The target is a bacterial glycosyltransferase 2-like domain-containing protein.

Target sequence: MKDISITIVAYNDEEDVKNAVRSIMECTALAVSKELFLVDNSSKKNGLFRLEQKYPEVTYLRPGKNLGFGGGHNYVLSRLDSRFHAIVNPDIILTEDSFTALLKFMEEQESVGMAVPRMTDAEGNLQPVYRRELTVADMGIRMFLSSHFKKRQSYHTMQDMDYEKPFPVPFAQGSFLFLRTELFRQLGGFDRRYFMYMEDADLCRQVSQCSSVWYCPHTTVIHKWEKGSHKDLSLLKIHVTSMVRYFRKWGWKLC

Starting binder sequence: MSLEERVEKMLEEMIELIDELEEEGVSKEDLFDVAKEEFGKIFLMILDGPSPEEAKKKYRNYLNS

Structure prediction before any mutation:
């Protein structure tokens, strides 16, 4: 049994994945036993399979089709043999031994099912990945009215909290999630009905039903946030559809 | 019908309308702009909507301003 397992789901982001894997391998203490599953959903040919040759901890997998975000992470669910599992976006960069810090945090707090580290951009600015309870209004503001209601958005994304202390998080964006492997397996991974969007919110809510989700102040992870302001009607429709599915499943909360 | 059921229906009907217009040949770029605007109006109504009748009235006023 490994101390940690890590899954990165790649989709046409080869350079980001290479950098993420390198930073994980370089920053994580050798005493932390780990296995990294690289699930390649990419449509384009790439060199990611070479990471398996370079790092003995890496297992490269190519499903043959795009399984979506949650489907890609679920792809390895039956392979997990670890105490803790990390769901990691391909554009994550470690600059310190975040996994040792997260291990200690989770070991000291048996009631915590999932931890989320401090997330910043490359310039050190806190990223708004922590959110209070999701409502239709707050989702709509973020998706369609993001230039308005700035005070409400700041509160919804928990920017008023003291980030030097741990605190419970109702919802954490799925860019870096660290959870008990047995809990992730017991939940059956991500709900497969979400192709994209909201599957991270759904997972956090499932964890909160039987455990808790917490912000961990003891480490910082860099998320290279590129503002995805590209007009994409298909992604907009998927996002709204997933939001409806989420509230239909959990009950509607408008405000 | 509850306000929650009405909101669900409005969102689903908007998706269906967007799909129909796309099939009729309206460009994806034009539809994206329209969709953002029209969904925005629905969510503004939710922010200000104390009741279905009052929400509908505010939604109409928003569209006219």
């Amino acid at each position: 049994m490994k101390d940690i397992s890590i899954t990165i789901v790649a989709y046409n982001d080869e350079e980001d994945v290479k950098n993420a894997v390198r930073s994980i391998m370089e920053c994580t203490a050798l005493a932390v036993s780990k296995e990294l599953f690289l699930v390649d959903n990419s449509s384009k040919k790439n060199g990611l399979f070479r990471l398996e040759q370079k790092y003995p901890e890496v297992t490269y997998l190519r499903p043959g089709k795009n399984l979506g975000f949650g489907g890609g992470h679920n792809y390895v669910l039956s392979r997990l043999d670890s105490r803790f599992h990390a769901i990691v976006n391909p554009d994550i960069i470690l600059t310190e031994d975040s996994f040792t810090a997260l291990l200690k945090f989770m070991e000291e707090q048996e009631s915590v099912g999932m931890a989320v580290p401090r997330m910043t951009d490359a310039e050190g600015n806190l990223q708004p990945v922590y959110r209070r309870e999701l409502t239709v209004a707050d989702m709509g503001i973020r998706m369609f009215l993001s230039s308005h209601f700035k005070k409400r958005q700041s509160y919804h994304t928990m920017q008023d909290m003291d980030y030097e202390k741990p605190f419970p998080v109702p919802f954490a964006q799925g860019s870096f999630l660290f959870l008990r492997t047995e809990l992730f397996r017991q939940l059956g991974g991500f709900d497969r009905r979400y192709f994209m969007y909201m599957e991270d919110a759904d997972l956090c809510r499932q964890v909160s039903q039987c455990s808790s989700v917490w912000y961990c102040p003891h480490t910082t992870v860099i998320h290279k946030w590129e503002k995805g302001s590209h007009k994409d009607l298909s992604l907009l429709k998927i996002h709204v559809t997933s939001m409806v599915r989420y509230f239909r499943k959990w009950g509607w909360k408008l405000c | 019908m509850s306000l929650e059921e009405r909101v669900e229906k409005m969102l689903e009907e908007m998706i269906e309308l967007i799909d129909e217009l796309e099939e009729e040949g309206v460009s994806k770029e034009d539809l994206f702009d329209v969709a953002k605007e029209e969904f925005g109006k629905i969510f503004l109504m939710i922010l200000d909507g104390p009741s279905p009748e009052e929400a509908k009235k505010k939604y109409r006023n928003y569209l006219n301003s």

All structures and binding changes here are computed predictions, not measurements.

## Step 1: E8R and K36N

One would expect the E8R/K36N variant to bind more weakly than the starting design, which remains the template (the best design so far). In helix 1, binder E8 forms a salt bridge with target R248 and a hydrogen bond to W252. Arginine loses both and puts positive charge beside R248, a plausible penalty. In helix 2, the shorter N36 only grazes target F144, against which K36 packs.

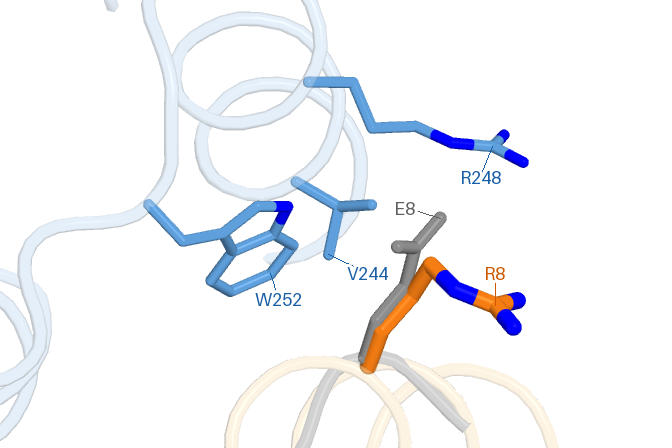
E8R near target V244, R248 and W252, with the old side chain gray, the new one orange and target residues blue. The close-ups each come from a single predicted structure, whose polar contacts are dashed; the text follows the consensus of the predictions, so the two can differ.

## Step 2: E4T and I46M

Introducing E4T and I46M is predicted to lower binding sharply. Binder T4 keeps the contacts of E4 with target W252 and L254, while M46 in helix 2 retains L254 and adds V136. These contacts do not explain the drop.

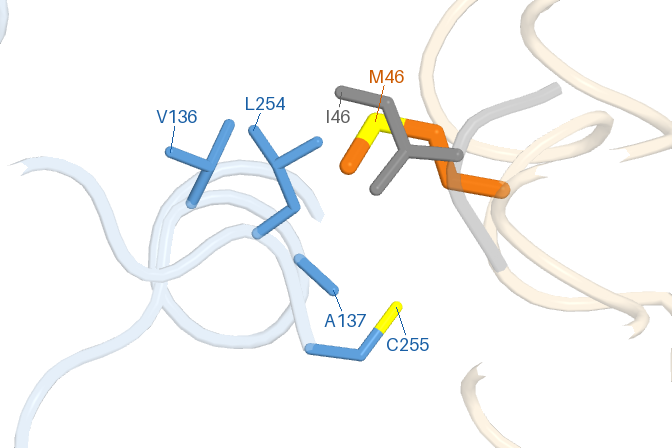
I46M with target V136, A137, L254 and C255.

## Step 3: D19K and F39M

D19K with F39M probably impairs binding severely, and the model cannot place the variant reliably. In the template, binder D19 pairs with target K237, and F39 lies against F144, L236 and V240. Lysine could repel K237, while methionine gives up a rigid ring suited to that hydrophobic surface.

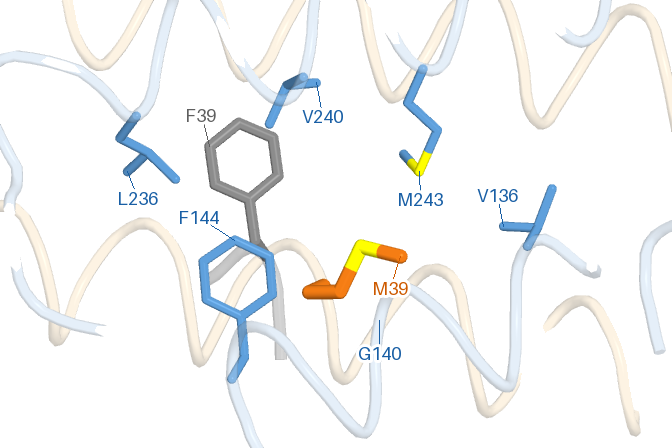
F39M with target V136, G140, F144, L236, V240 and M243.

## Step 4: K28E and F32I

The K28E/F32I variant is a keeper, with better predicted binding, and becomes the template. Both mutations are in helix 2. Binder K28 hardly reaches the target, whereas E28 packs against L233 and hydrogen-bonds to its backbone, despite the like charge of target D232 nearby. I32 largely gives up the packing of F32 on target K231, D232 and L236.

The binder also shifts: its L11 gains target M243 and W252, and its M14 gains V240, while the salt bridge from its D33 to K231 disappears. The benefit could come from the new hydrogen bond or this reseating.

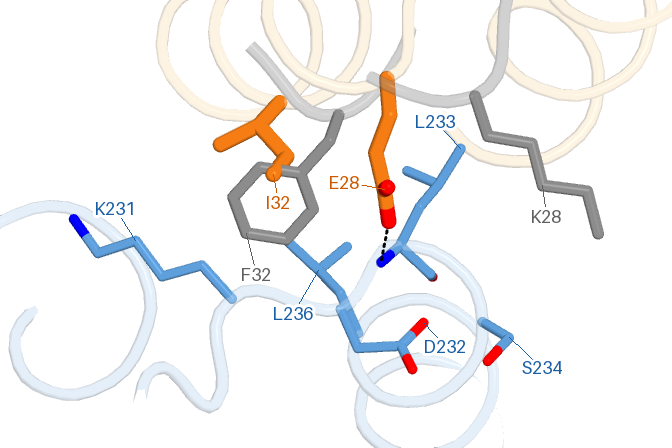
F32I and K28E with target K231, D232, L233, S234 and L236.

## Step 5: L11A and E28D

After L11A and E28D, the predicted affinity is lower. Binder L11 fills a hydrophobic patch formed by target V240, M243, V244 and W252, where alanine only brushes V244. D28 still touches target L233 but loses the backbone hydrogen bond, perhaps because it is one carbon shorter.

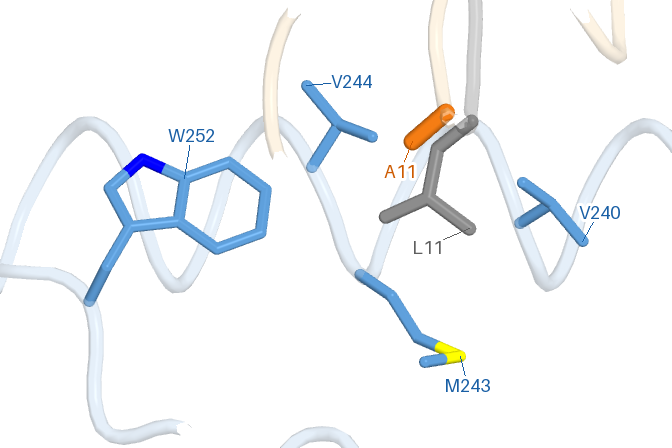
L11A with target V240, M243, V244 and W252.

## Step 6: E4Q and L11A

E4Q with L11A renders the binder much less potent in the prediction, with no dependable pose. Glutamine removes the charge from binder E4, which rests on target W252 and L254. L11A now features in both this step and the last, suggesting that its patch needs a sizeable hydrophobic side chain.

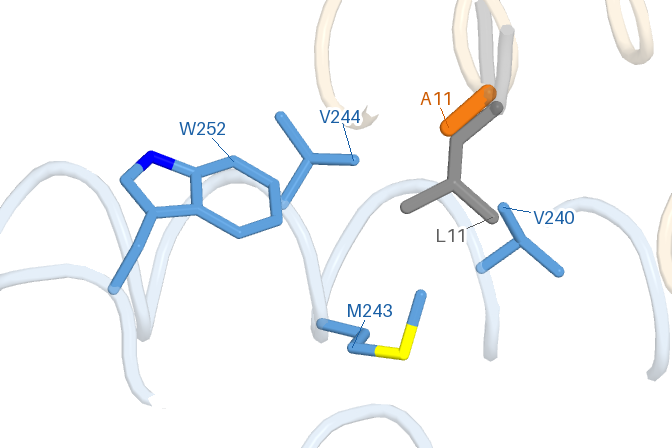
L11A with target V240, M243, V244 and W252.

## Step 7: V7A and I46M

One would expect V7A/I46M to bind far more weakly than the template. Binder V7 packs against target V136 and L254; alanine scarcely reaches L254, and binder L3 loses that residue too. M46 adds target A137 to the contacts of isoleucine. As in step 2, its extra reach accompanies a large drop, so the stiffer, branched isoleucine may fit better.

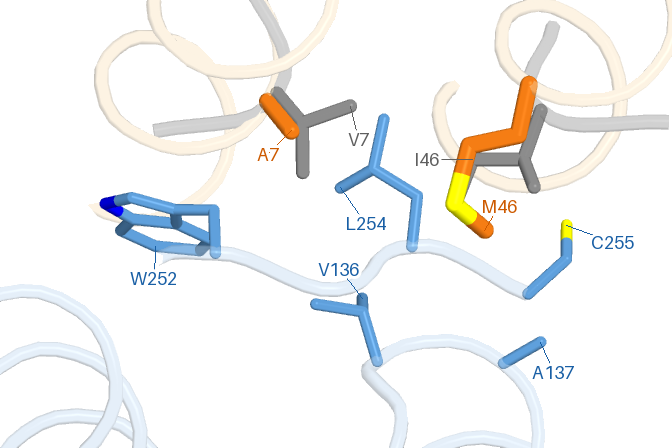
I46M and V7A with target V136, A137, W252, L254 and C255.

## Step 8: A35V and K36E

Introducing A35V and K36E is expected to reduce binding greatly. In helix 2, V35 meets target F144 and L236 just as alanine does, and E36 keeps F144 while adding a salt bridge to K231. The contacts offer no explanation, although valine is bulkier than alanine and less comfortable in a helix.

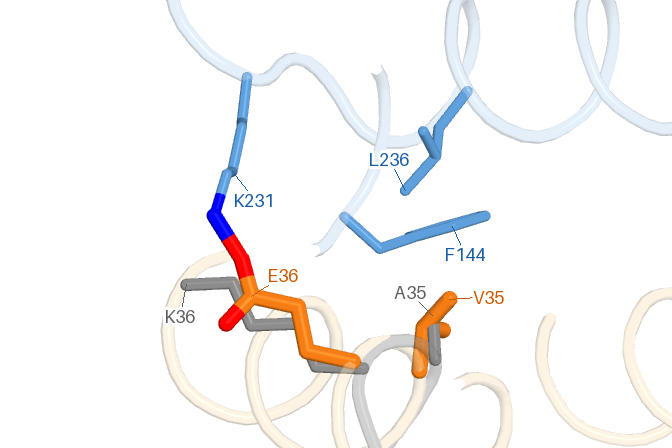
A35V and K36E with target F144, K231 and L236.

## Step 9: E4R and I15R

E4R with I15R probably weakens binding severely, leaving the pose uncertain. Binder I15 sits on target K237 and V240, so arginine would bring positive charge to a lysine and a hydrophobic surface. E4R also reverses the charge beside target W252 and L254.

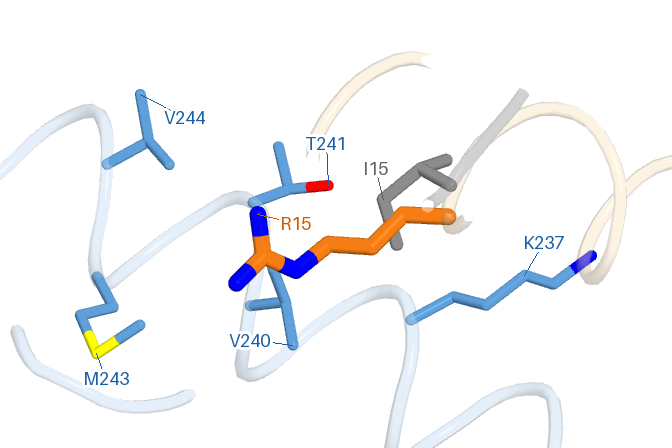
I15R laid onto the earlier design's pose, with target K237, V240, T241, M243 and V244.

## Step 10: P52Q and K58I

The P52Q/K58I variant is predicted to bind better and is kept as the new template. In helix 3, neither P52 nor K58 holds a steady contact with the target, and Q52 makes none either. I58, however, packs against target L145, H148 and F149, and binder E54 gains a hydrogen bond to the F149 backbone. Covering this largely hydrophobic loop is the likeliest source of the gain, though Q52 could contribute indirectly.

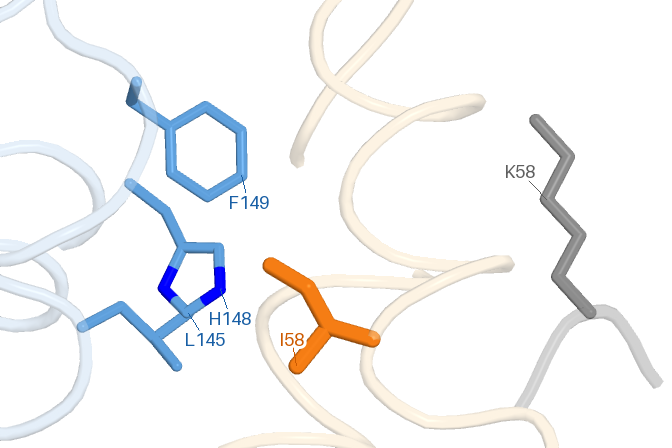
K58I with target L145, H148 and F149, the old binder laid onto the new pose.

## Step 11: V7L and A35L

After V7L and A35L, the computed affinity is much lower and no reliable pose emerges. Binder V7 already touches target L254, and A35 touches F144. Leucine may overfill either site, which would agree with the result for A35V.

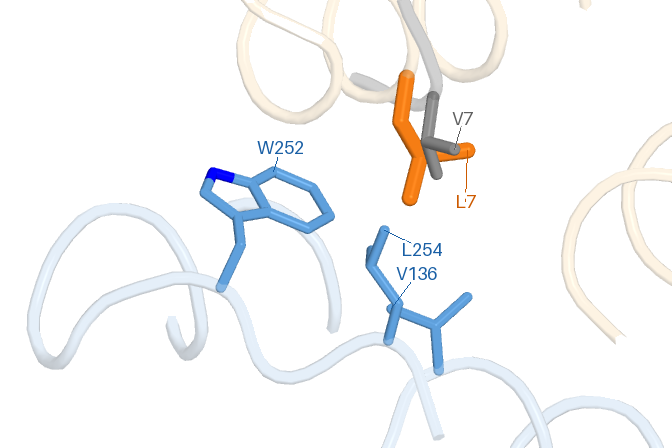
V7L with target V136, W252 and L254.

## Step 12: K36R and P50Y

K36R with P50Y renders the binder less potent, according to the model. R36 keeps target F144 and adds L145, and Y50 in helix 3 reaches C255 where proline has no lasting contact. But the pose moves: binder F39 loses target V136 and M243, and F43 loses G140. The larger side chains may gain peripheral contacts at the expense of central packing.

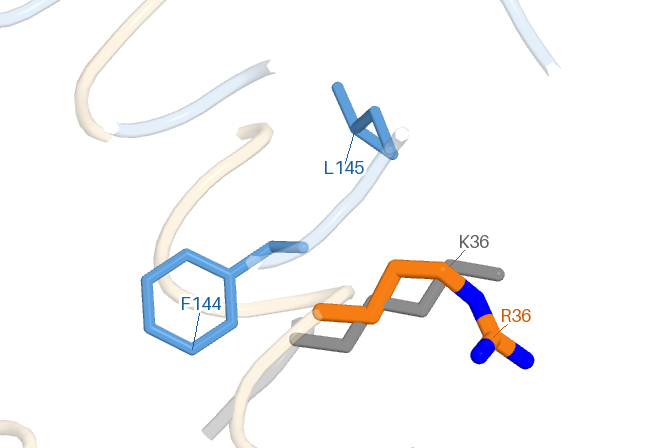
K36R with target F144 and L145.

## Step 13: F43L and L47F

One would expect F43L/L47F to bind about as tightly as the template, which stays unchanged. Binder L43 keeps target A137 and gains F149, but loses G140, I141 and L145. In the loop after helix 2, F47 extends beyond the F149 contact of leucine to A137, I141, R152 and C255. Moving the ring may offset one loss of packing with a gain nearby.

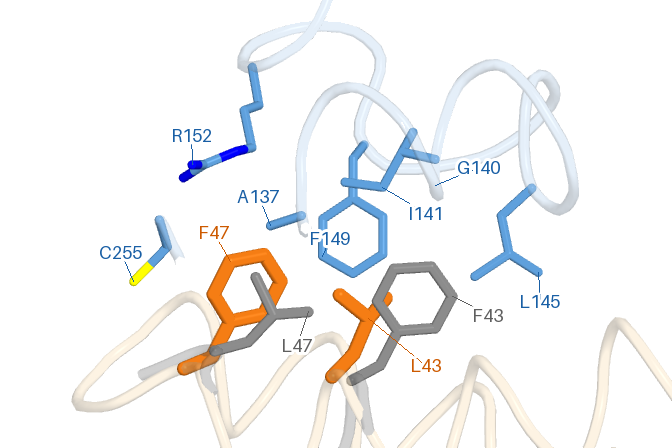
L47F and F43L with target A137, G140, I141, L145, F149, R152 and C255.

## Step 14: E8S and E28Y

Introducing E8S and E28Y is predicted to lower binding substantially. Binder S8 replaces the salt bridge to target R248 with a hydrogen bond. Y28 packs along target K231 to L233, but its backbone hydrogen bond goes to K231 instead of L233. Binder F39 also loses M243 and E54 loses its bond to F149, so the bulky ring may disturb how the binder sits.

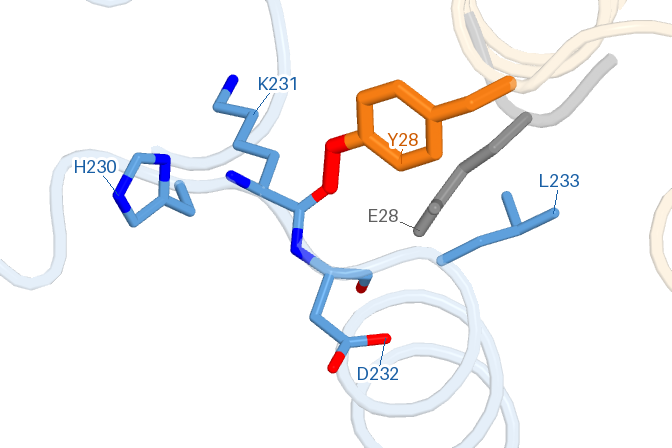
E28Y with target H230, K231, D232 and L233.

## Step 15: E8G and I58K

E8G with I58K probably impairs binding. Binder G8 loses the salt bridge to target R248 and only skims W252. Restoring K58 removes this position's packing on target L145, H148 and F149. The pose shifts too, taking binder F39 off V136 and M243.

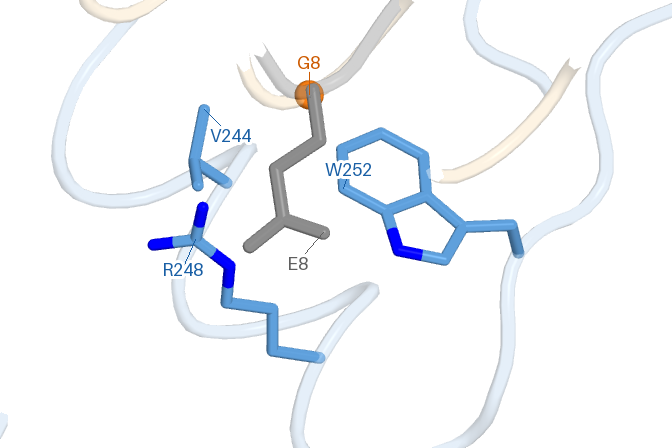
E8G with target V244, R248 and W252.

## Step 16: E8G and E12Q

The E8G/E12Q variant shows no clear gain or loss in predicted binding and is not adopted. Binder E8 and E12 both form salt bridges to target R248, and neither survives. These bridges therefore appear dispensable, which points to I58K as the main cost in step 15 and to E28Y in step 14.

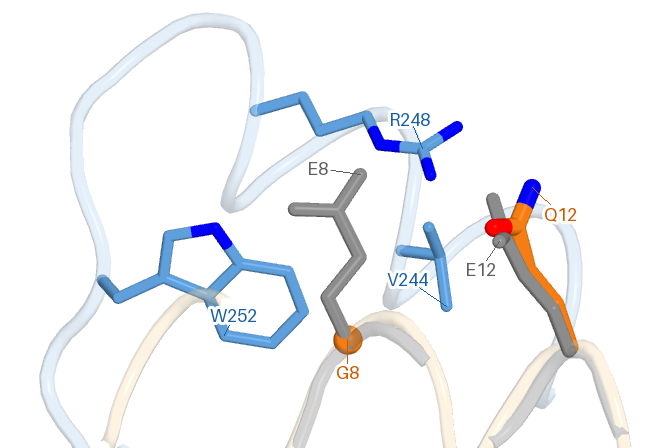
E8G and E12Q with target V244, R248 and W252.

## Step 17: E28D and F39L

After E28D and F39L, the modelled affinity is lower. D28 again loses the hydrogen bond to the target L233 backbone. Binder F39 spans target V136, G140, F144 and M243, whereas leucine retains only F144. Both replacements seem too small for the original contacts.

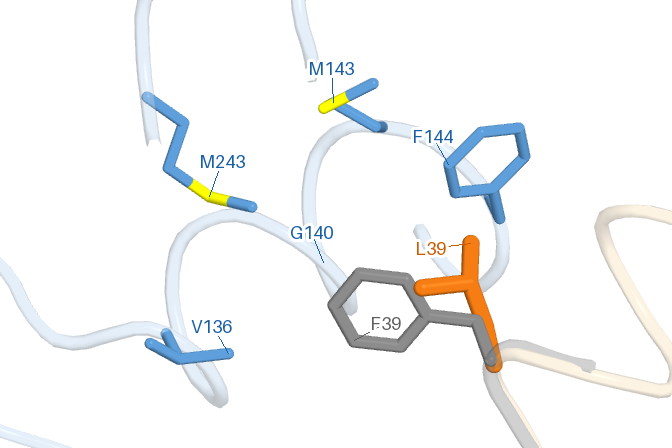
F39L with target V136, G140, M143, F144 and M243.

## The best design

The best design is the template from step 10, carrying K28E, F32I, P52Q and K58I. It is predicted to bind far better than the start, with a confidently modelled interface.

Final sequence: MSLEERVEKMLEEMIELIDELEEEGVSEEDLIDVAKEEFGKIFLMILDGPSQEEAKKIYRNYLNS

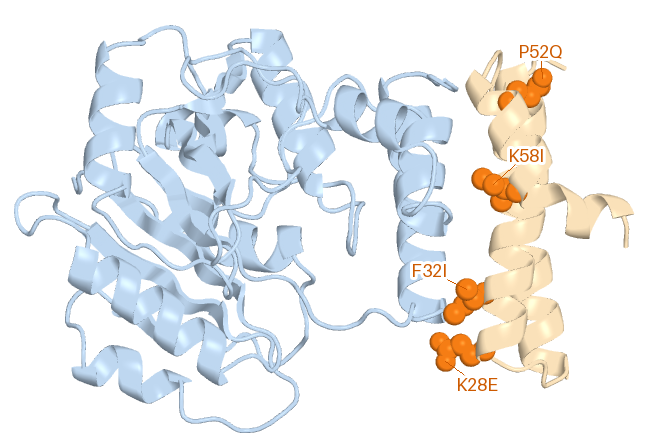
The final complex, with the target pale blue, the binder pale orange and side chains that differ from the start as orange spheres.

## What the target wants

The mutations come in pairs, so preferences at single positions are inferences. The predictions favor a well-fitted hydrophobic face. In binder helix 1, that means L11 on target V240, M243, V244 and W252, I15 on K237 and V240, and valine at position 7 against L254. In helix 2, they favor small A35 beside target F144, aromatic F39 across V136, G140, F144 and M243, and branched I46 near L254. Binder positions 43 and 47 tolerate exchanging phenylalanine and leucine. In helix 3, hydrophobic I58 suits the target's L145, H148 and F149.

Among polar contacts, the predictions favor binder E28, long enough to reach the target L233 backbone, over aspartate or tyrosine. Binder E4 and K36 are best retained, as every variant replacing them fares worse, though the contacts do not show why. The salt bridges to target R248 look optional. Avoid positive charge facing target K237 or R248, shrinking binder L11 or F39, and enlarging binder V7 or A35. Added contacts alone are a poor guide to predicted binding.